# Substitutions in a minibinder against a DUF2812 domain-containing protein

The surface that the binder covers on its target, a DUF2812 domain-containing protein, has two parts. One is a helix near the C-terminus, where hydrophobic side chains lie among acidic ones. The other is a largely polar loop and helix near the N-terminus.

Target sequence: MNDIVFTLEFDDIYSNDRANKYLQKGWKLLHVGTKLVNSDEPADYETSYVVGANAEQYAEYQKEQEKIKSVEQDIEDWFDNN

Starting minibinder, 73 residues: NNTRKLTGVPGLYVIVVAIVLDDNGEINVYGMRMKADPKLSAEDYMRRAVKEIRKDMPKVSKDDVSFVLRYAN

Here is the predicted structure of the unmutated complex.
């Protein structure tokens, strides 16, 4: 088992589906639990999933995030230049 | 991204641009125009955008999406 170097937590109503996307990419399921996501009345609980990436999977994740950031910046530049 | 402020001179509309990865890892960009409402926060517009995107990508969460918001007329 490669060492885990990065984790993601999903705790919304889509948490299972979001975790599954990473599991299908080979990330590891590290934790499944119940998390209090709203302590107001009534208390709101969701299933929480934590998935982990090794160094190669994390590098791929970082490349994806950098692409998103670059597109975001391009769009902001369009607005700022008009 | 979810904390971005809607800045500038208010107009009649808010343009919401949403950037999301699809299941194939490709970037998808959605552009939406929403009626400006001084009672709504940037967060409200982002939630509305996610609802529309879910028609194409049912499992998308607001936390999966990057946003750019601007006023327009």

All structures here are computed rather than measured, so every effect on binding is a prediction too.

In the starting model, the binder's strands lie against the target helix from Glu64 to Asp80, while its first helix and a loop meet target Asp12, Tyr14, Asp17 and Arg18. Each candidate is made from the best design so far, the incumbent, and its substitutions carry forward only if it displaces that design. Residues below belong to the binder unless assigned to the target.

## p.Leu21Tyr + p.Asp64Leu + p.Phe67Asp

Leu21, in the first strand, rests against target Glu64 and Ile68. Loop residue Asp64 forms a salt bridge with target Arg18, and third-strand Phe67 grazes target Glu72. The candidate ranks far worse and has no reliable docked position. Losing the salt bridge or putting a carboxylate beside an acidic helix could each contribute.

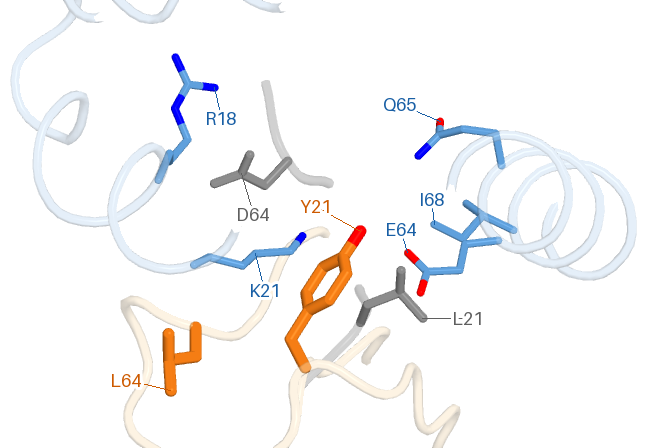
p.Leu21Tyr + p.Asp64Leu near target Arg18, Glu64 and Ile68, with old side chains gray, new ones orange and target residues blue. Each close-up shows one of several predicted models, with close polar atoms joined by dashes; the discussion ignores those that don't recur across predictions.

## p.Arg4Asn + p.Ser61His + p.Asp64Tyr

All three positions lie in loops. Arg4 pairs with target Glu72 and Glu76, Ser61 hydrogen-bonds to target Asp12 and Arg18, and Asp64 pairs with that same arginine. Predicted affinity falls. The binder shifts, leaving Asn4 without a steady partner, His61 just reaching target Asp17 and Tyr64 against target Lys21. New polar contacts from Asp63 and Ser66 apparently fail to compensate.

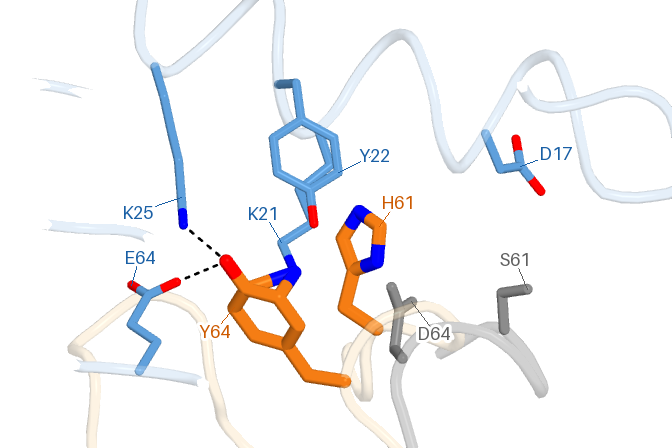
p.Ser61His + p.Asp64Tyr near target Asp17 and Lys21, with the old binder superposed on the new pose.

## p.Ile27Asp + p.Phe67Tyr + p.Val68Trp

Second-strand Ile27 lies against target Lys67, Ile68 and Val71. In the third strand, Phe67 skims target Glu72, and Val68 meets target Ile75, Glu76 and Phe79. The combination is predicted to diminish binding sharply, and no dependable complex emerges. Both charge at position 27 and bulk at 68 plausibly disrupt the hydrophobic fit.

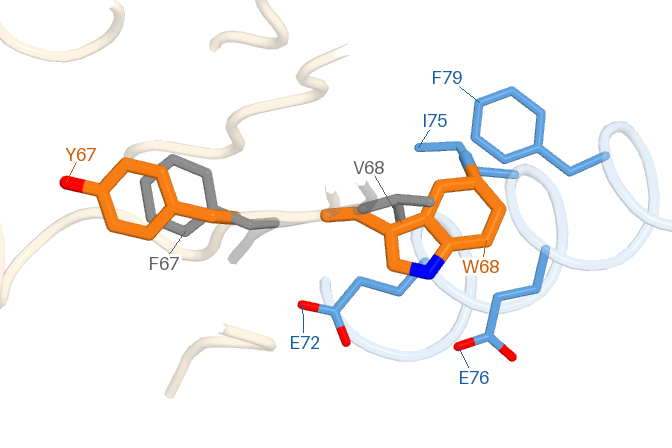
p.Phe67Tyr + p.Val68Trp with target Glu72, Ile75, Glu76 and Phe79.

## p.Ile15Arg + p.Ser61Asp + p.Ala72Leu

First-strand Ile15 contacts target Phe79, Ser61 links target Asp12 and Arg18, and third-strand Ala72 has no steady partner. This candidate is expected to be a much weaker binder. Its placement is uncertain, but arginine may suit the hydrophobic patch poorly, and Asp61 may repel target Asp12.

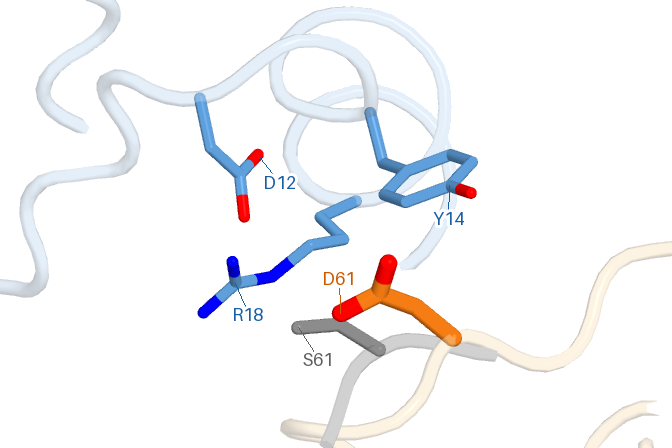
p.Ser61Asp with target Asp12, Tyr14 and Arg18.

## p.Asn28His + p.Gly31Pro + p.Ile53Val

Asn28 and Gly31 in the second strand and Ile53 in the first helix make no lasting contact with the target. Predicted affinity rises greatly, and the candidate becomes the incumbent. The new residues also stay off the interface. Elsewhere, Ser66 gains a hydrogen bond to target Glu72 and Val68 settles against it, while Lys59 loses its packing against target Asp17. An indirect effect through the binder's fold is plausible, although no single substitution can be credited.

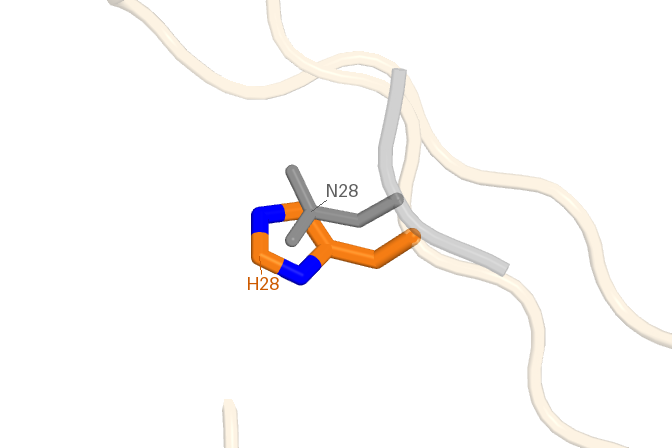
p.Asn28His, with no target residue close enough to draw.

## p.Ile19His + p.Asp23Tyr + p.Ser61Glu

First-strand Ile19 sits among target Val71, Glu72 and Ile75. Loop residue Asp23 brushes target Lys21, and Ser61 hydrogen-bonds to target Asp12. The modelled interaction gets much weaker, with no trustworthy pose. Histidine may be too polar for its surroundings, and glutamate may bring unwelcome bulk and charge toward target Asp12.

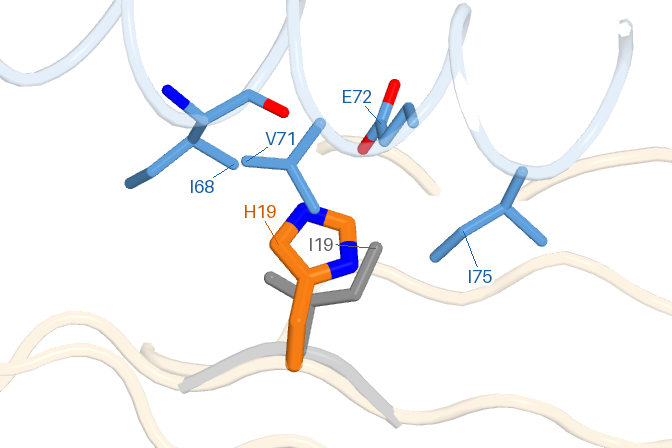
p.Ile19His superposed on the earlier pose, with target Ile68, Val71, Glu72 and Ile75.

## p.Ile15Trp + p.Val29Ile + p.Asp63His

Ile15 touches target Phe79, second-strand Val29 just reaches target Val71 and Ile75, and loop residue Asp63 lies near the like-charged target Asp12. The candidate ranks far worse. Yet Trp15 still meets target Phe79, Ile29 rests on target Val71, and His63 contacts target Phe10 and hydrogen-bonds to target Asp11. Salt bridges also form elsewhere, although Ser66 loses its hydrogen bond. The contacts do not readily explain the decline.

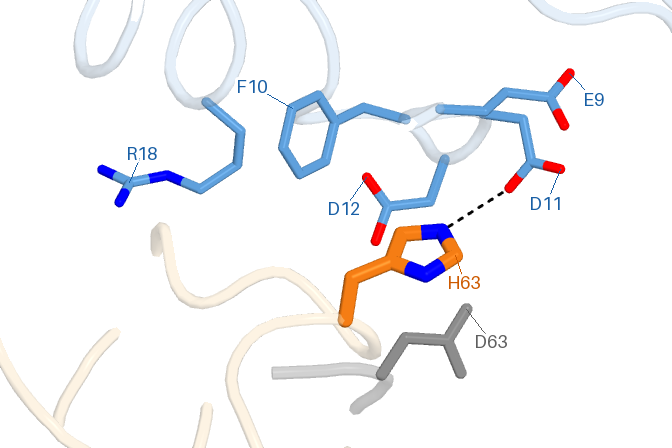
p.Asp63His with target Phe10, Asp11 and Asp12.

## p.Pro31Gly + p.Lys62Pro + p.Asp63Glu

Pro31, here reverted, and loop residue Lys62 have no steady target partners, while Asp63 neighbours target Asp12. Predicted affinity falls. Pro62 now meets target Tyr14, and Glu63 touches target Arg18 while remaining near target Asp12. Gly31 stays off the interface. Glycine may loosen the fold, but its effect cannot be separated from the loop changes.

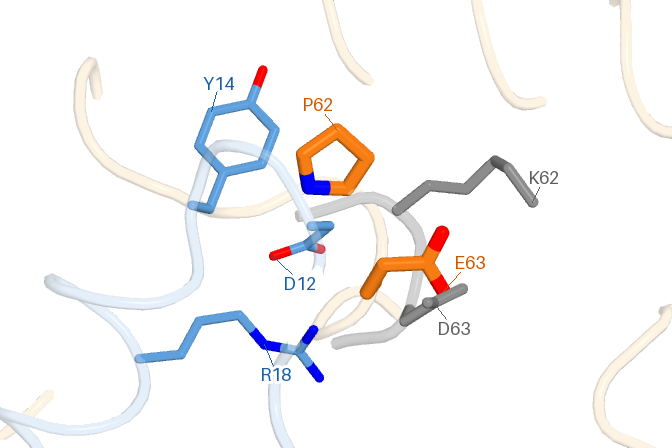
p.Lys62Pro + p.Asp63Glu with target Asp12, Tyr14 and Arg18.

## p.Lys59His + p.Ser66Arg + p.Arg70Leu

Loop residue Lys59 and third-strand Arg70 form salt bridges with target Asp17 and Asp80, respectively. Ser66, also in the third strand, hydrogen-bonds to target Glu72. These substitutions are predicted to diminish binding greatly. His59 hydrogen-bonds to target Asp17, Arg66 pairs with target Glu72, and Leu70 retains only the packing against target Phe79. The new salt bridge probably cannot replace those lost.

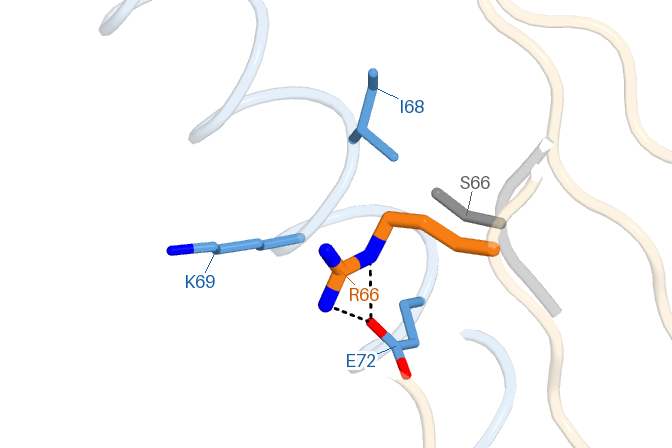
p.Ser66Arg with target Ile68, Lys69 and Glu72.

## p.Thr3Ser + p.Lys39Arg + p.Lys62Phe

Thr3, Lys39 and Lys62 all occupy loops, and none consistently touches the target. The combination is predicted to boost binding, and all three substitutions pass into the new incumbent. Ser3 grazes target Glu72, whereas Arg39 and Phe62 find no steady partners. So little new contact leaves the gain unexplained.

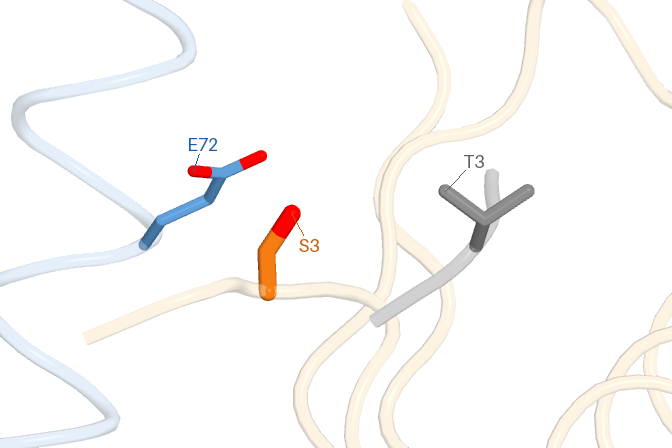
p.Thr3Ser near target Glu72, with the old binder superposed on the new pose.

## p.Ile15Arg + p.Val60Leu + p.Ser61Phe

Ile15 rests on target Phe79, loop residue Val60 skims target Tyr14, and Ser61 hydrogen-bonds to target Asp12 and Arg18. The modelled interaction gets far weaker. Arg15 keeps its position's contact, Leu60 has no steady one, and Phe61 lies against target Tyr14 and Asp17. Phenylalanine cannot make serine's hydrogen bonds and may crowd its neighbours, since Arg54 and Lys59 also lose their polar contacts.

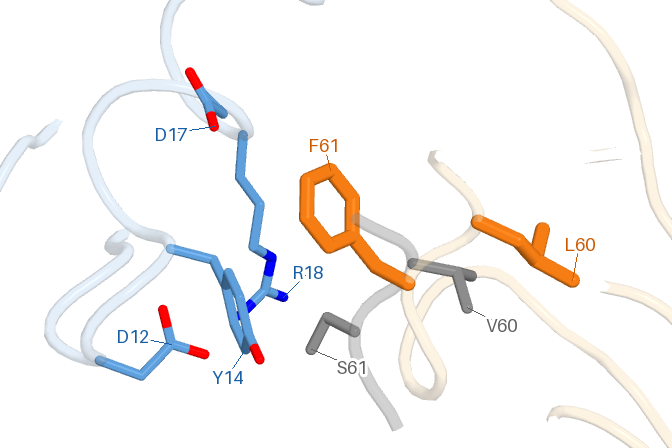
p.Val60Leu + p.Ser61Phe with target Asp12, Tyr14, Asp17 and Arg18.

## p.Arg54Gln + p.Asp63Ser + p.Leu69Val

Arg54, in the first helix, lies against target Tyr14 and hydrogen-bonds to it. Asp63 is near target Asp12, and third-strand Leu69 is off the interface. The candidate ranks much worse. Ser63 touches target Arg18, neither Gln54 nor Val69 engages the target, and the Lys59 salt bridge disappears. Losses around target Tyr14 seem to outweigh any relief of charge repulsion.

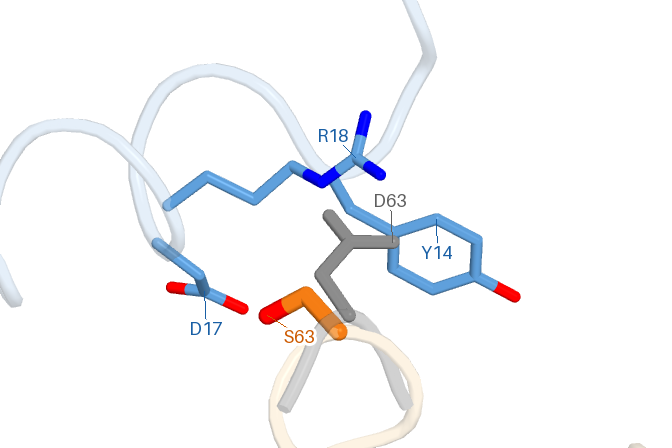
p.Asp63Ser near target Tyr14, Asp17 and Arg18, with the old binder superposed on the new pose.

## p.Ile15Val + p.Ile19Met + p.Lys59Phe

Ile15 meets target Phe79, and Ile19 meets target Val71, Glu72 and Ile75. Lys59 touches target Tyr14 while pairing with target Asp17. The result is expected to be a weaker binder. Val15 and Met19 preserve their positions' contacts, but Phe59 keeps only target Tyr14. The missing salt bridge is a likely cause, although altered strand packing may contribute.

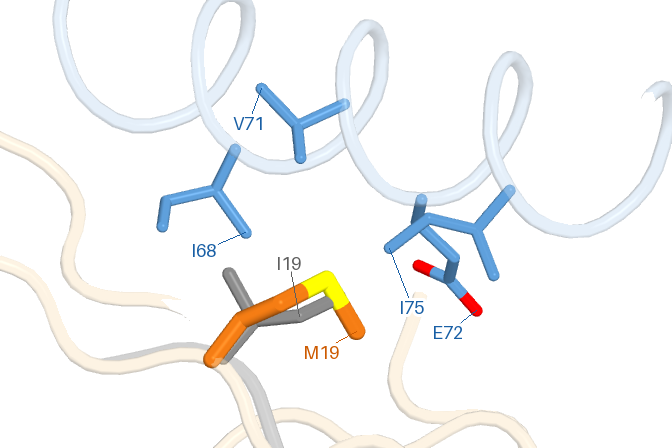
p.Ile19Met with target Ile68, Val71, Glu72 and Ile75.

## p.Lys59Asn + p.Ser61Tyr + p.Asp64Tyr

Lys59, Ser61 and Asp64 together supply the loop's polar contacts with target Asp12, Asp17 and Arg18. Predicted affinity falls steeply. In a shifted pose, Asn59 has no steady partner, Tyr61 meets target Asp17, Asn20 and Gln24, and Tyr64 only brushes target Tyr14 and Arg18. Asp63 takes over the pairing with target Arg18, which appears insufficient to replace the original network.

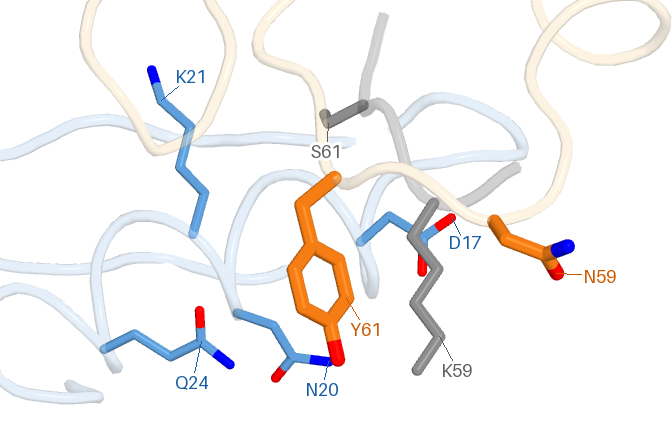
p.Lys59Asn + p.Ser61Tyr near target Asp17, Asn20 and Gln24, with the old binder superposed on the new pose.

## p.Pro10Ile + p.Arg39Lys + p.Asp63Ser

Loop residues Pro10 and Arg39 lack steady target contacts, and Asp63 lies close to target Asp12. The candidate ranks far worse. Ile10 and Lys39 remain off the interface, while Ser63 hydrogen-bonds to target Arg18. Arg4 and Phe62 gain contacts, but Lys59, Ser61 and Ser66 lose polar links to target Asp17, Asp12 and Glu72, respectively. That exchange may account for the decline.

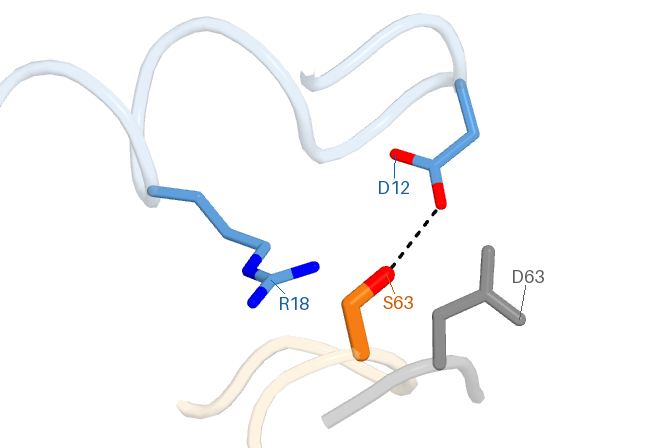
p.Asp63Ser with target Asp12 and Arg18.

## p.Leu21Arg + p.Ile27Thr + p.Asp64Gln

Leu21 and Ile27 cover target Ile68 and its neighbours, and Asp64 pairs with target Arg18. This candidate is expected to be a far weaker binder, and it cannot be placed with confidence. Making the hydrophobic pair more polar while neutralizing Asp64 probably undermines both parts of the interface.

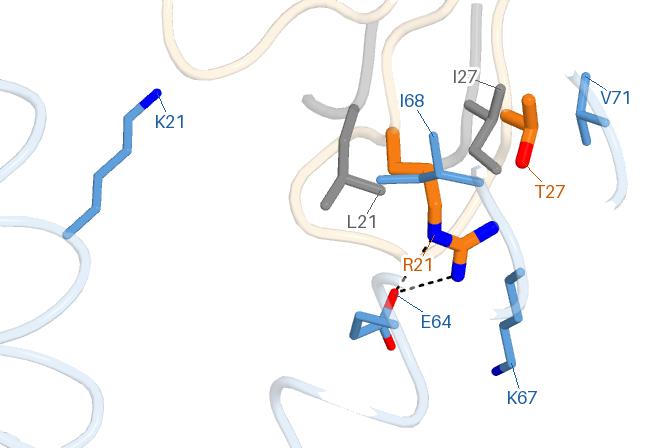
p.Leu21Arg + p.Ile27Thr with target Glu64, Lys67, Ile68 and Val71.

## p.Arg54Gln + p.Lys59Glu + p.Ser66Thr

Arg54 and Lys59 both touch target Tyr14, Lys59 also pairs with target Asp17, and Ser66 hydrogen-bonds to target Glu72. The modelled interaction gets much weaker. Gln54 keeps a hydrogen bond to target Tyr14, Glu59 disengages, and Thr66 rests against target Ile68 and Glu72 without hydrogen bonding. Charge reversal opposite target Asp17 is a plausible contributor.

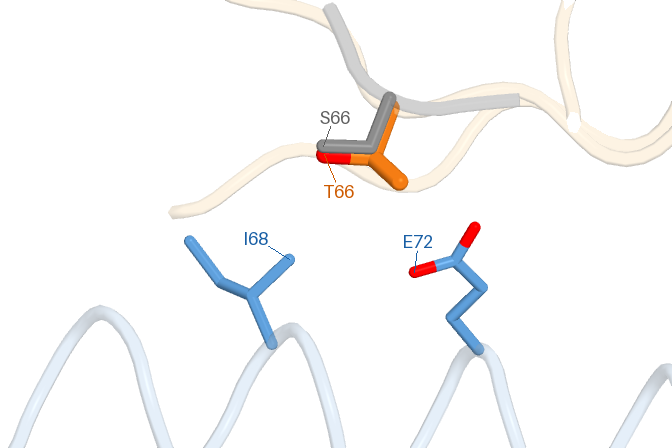
p.Ser66Thr with target Ile68 and Glu72.

## p.Asn1Met + p.Arg54Gln + p.Lys59Ile

Terminal Asn1 grazes target Glu76, Arg54 hydrogen-bonds to target Tyr14, and Lys59 pairs with target Asp17. Predicted affinity falls sharply. Met1 and Gln54 have no lasting target contacts, while Ile59 lies against target Tyr14 and Asp17. Nonpolar contact seems a poor replacement for the hydrogen bond and salt bridge.

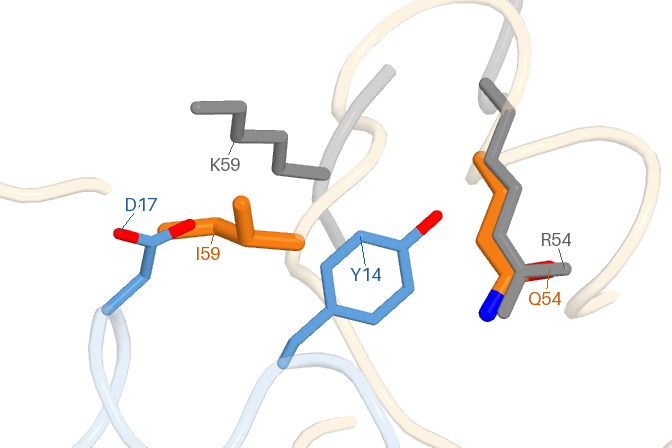
p.Arg54Gln + p.Lys59Ile with target Tyr14 and Asp17.

## The final design and its interface

The best design carries p.Thr3Ser + p.Asn28His + p.Gly31Pro + p.Lys39Arg + p.Ile53Val + p.Lys62Phe. It ranks far better than the start, and its interface is predicted with confidence.

Final sequence: NNSRKLTGVPGLYVIVVAIVLDDNGEIHVYPMRMKADPRLSAEDYMRRAVKEVRKDMPKVSFDDVSFVLRYAN

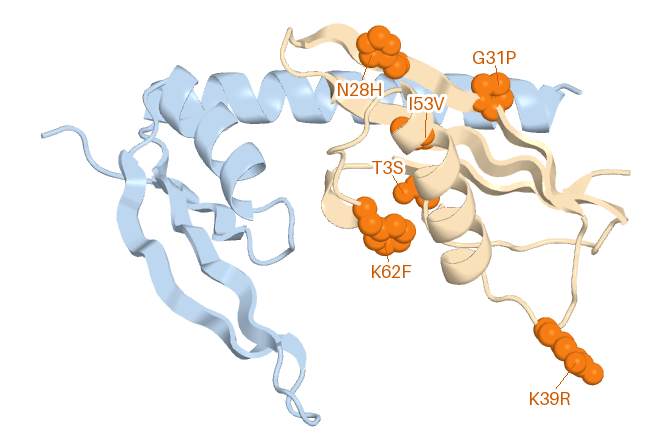
The final complex, with the target pale blue, the binder pale orange and side chains that differ from the start as orange spheres.

Both predicted gains come from changing positions that had no steady target contact while leaving the interface residues in place. Because substitutions always come in groups, preferences at single positions remain inferences.

Along the target's C-terminal helix, the predictions favor aliphatic side chains: Ile15, Val17, Ile19, Leu21, Ile27 and Val68 together cover target Ile68, Val71, Ile75 and Phe79. Polar partners border this patch, with Ser66 hydrogen-bonding to target Glu72 and Arg70 pairing with target Asp80. At the N-terminal patch, they favor long, positive Arg54 and Lys59 against target Tyr14 and Asp17, a small hydrogen-bonding Ser61 between target Asp12 and Arg18, and a negative Asp64 opposite target Arg18.

The predictions also favor keeping Asp63 despite its like-charged neighbour, since every candidate that replaces it ranks worse. They disfavor charged, polar or much bulkier residues on the hydrophobic face of the strands, larger residues at position 61, and loss of the charges at positions 54, 59, 64 and 70.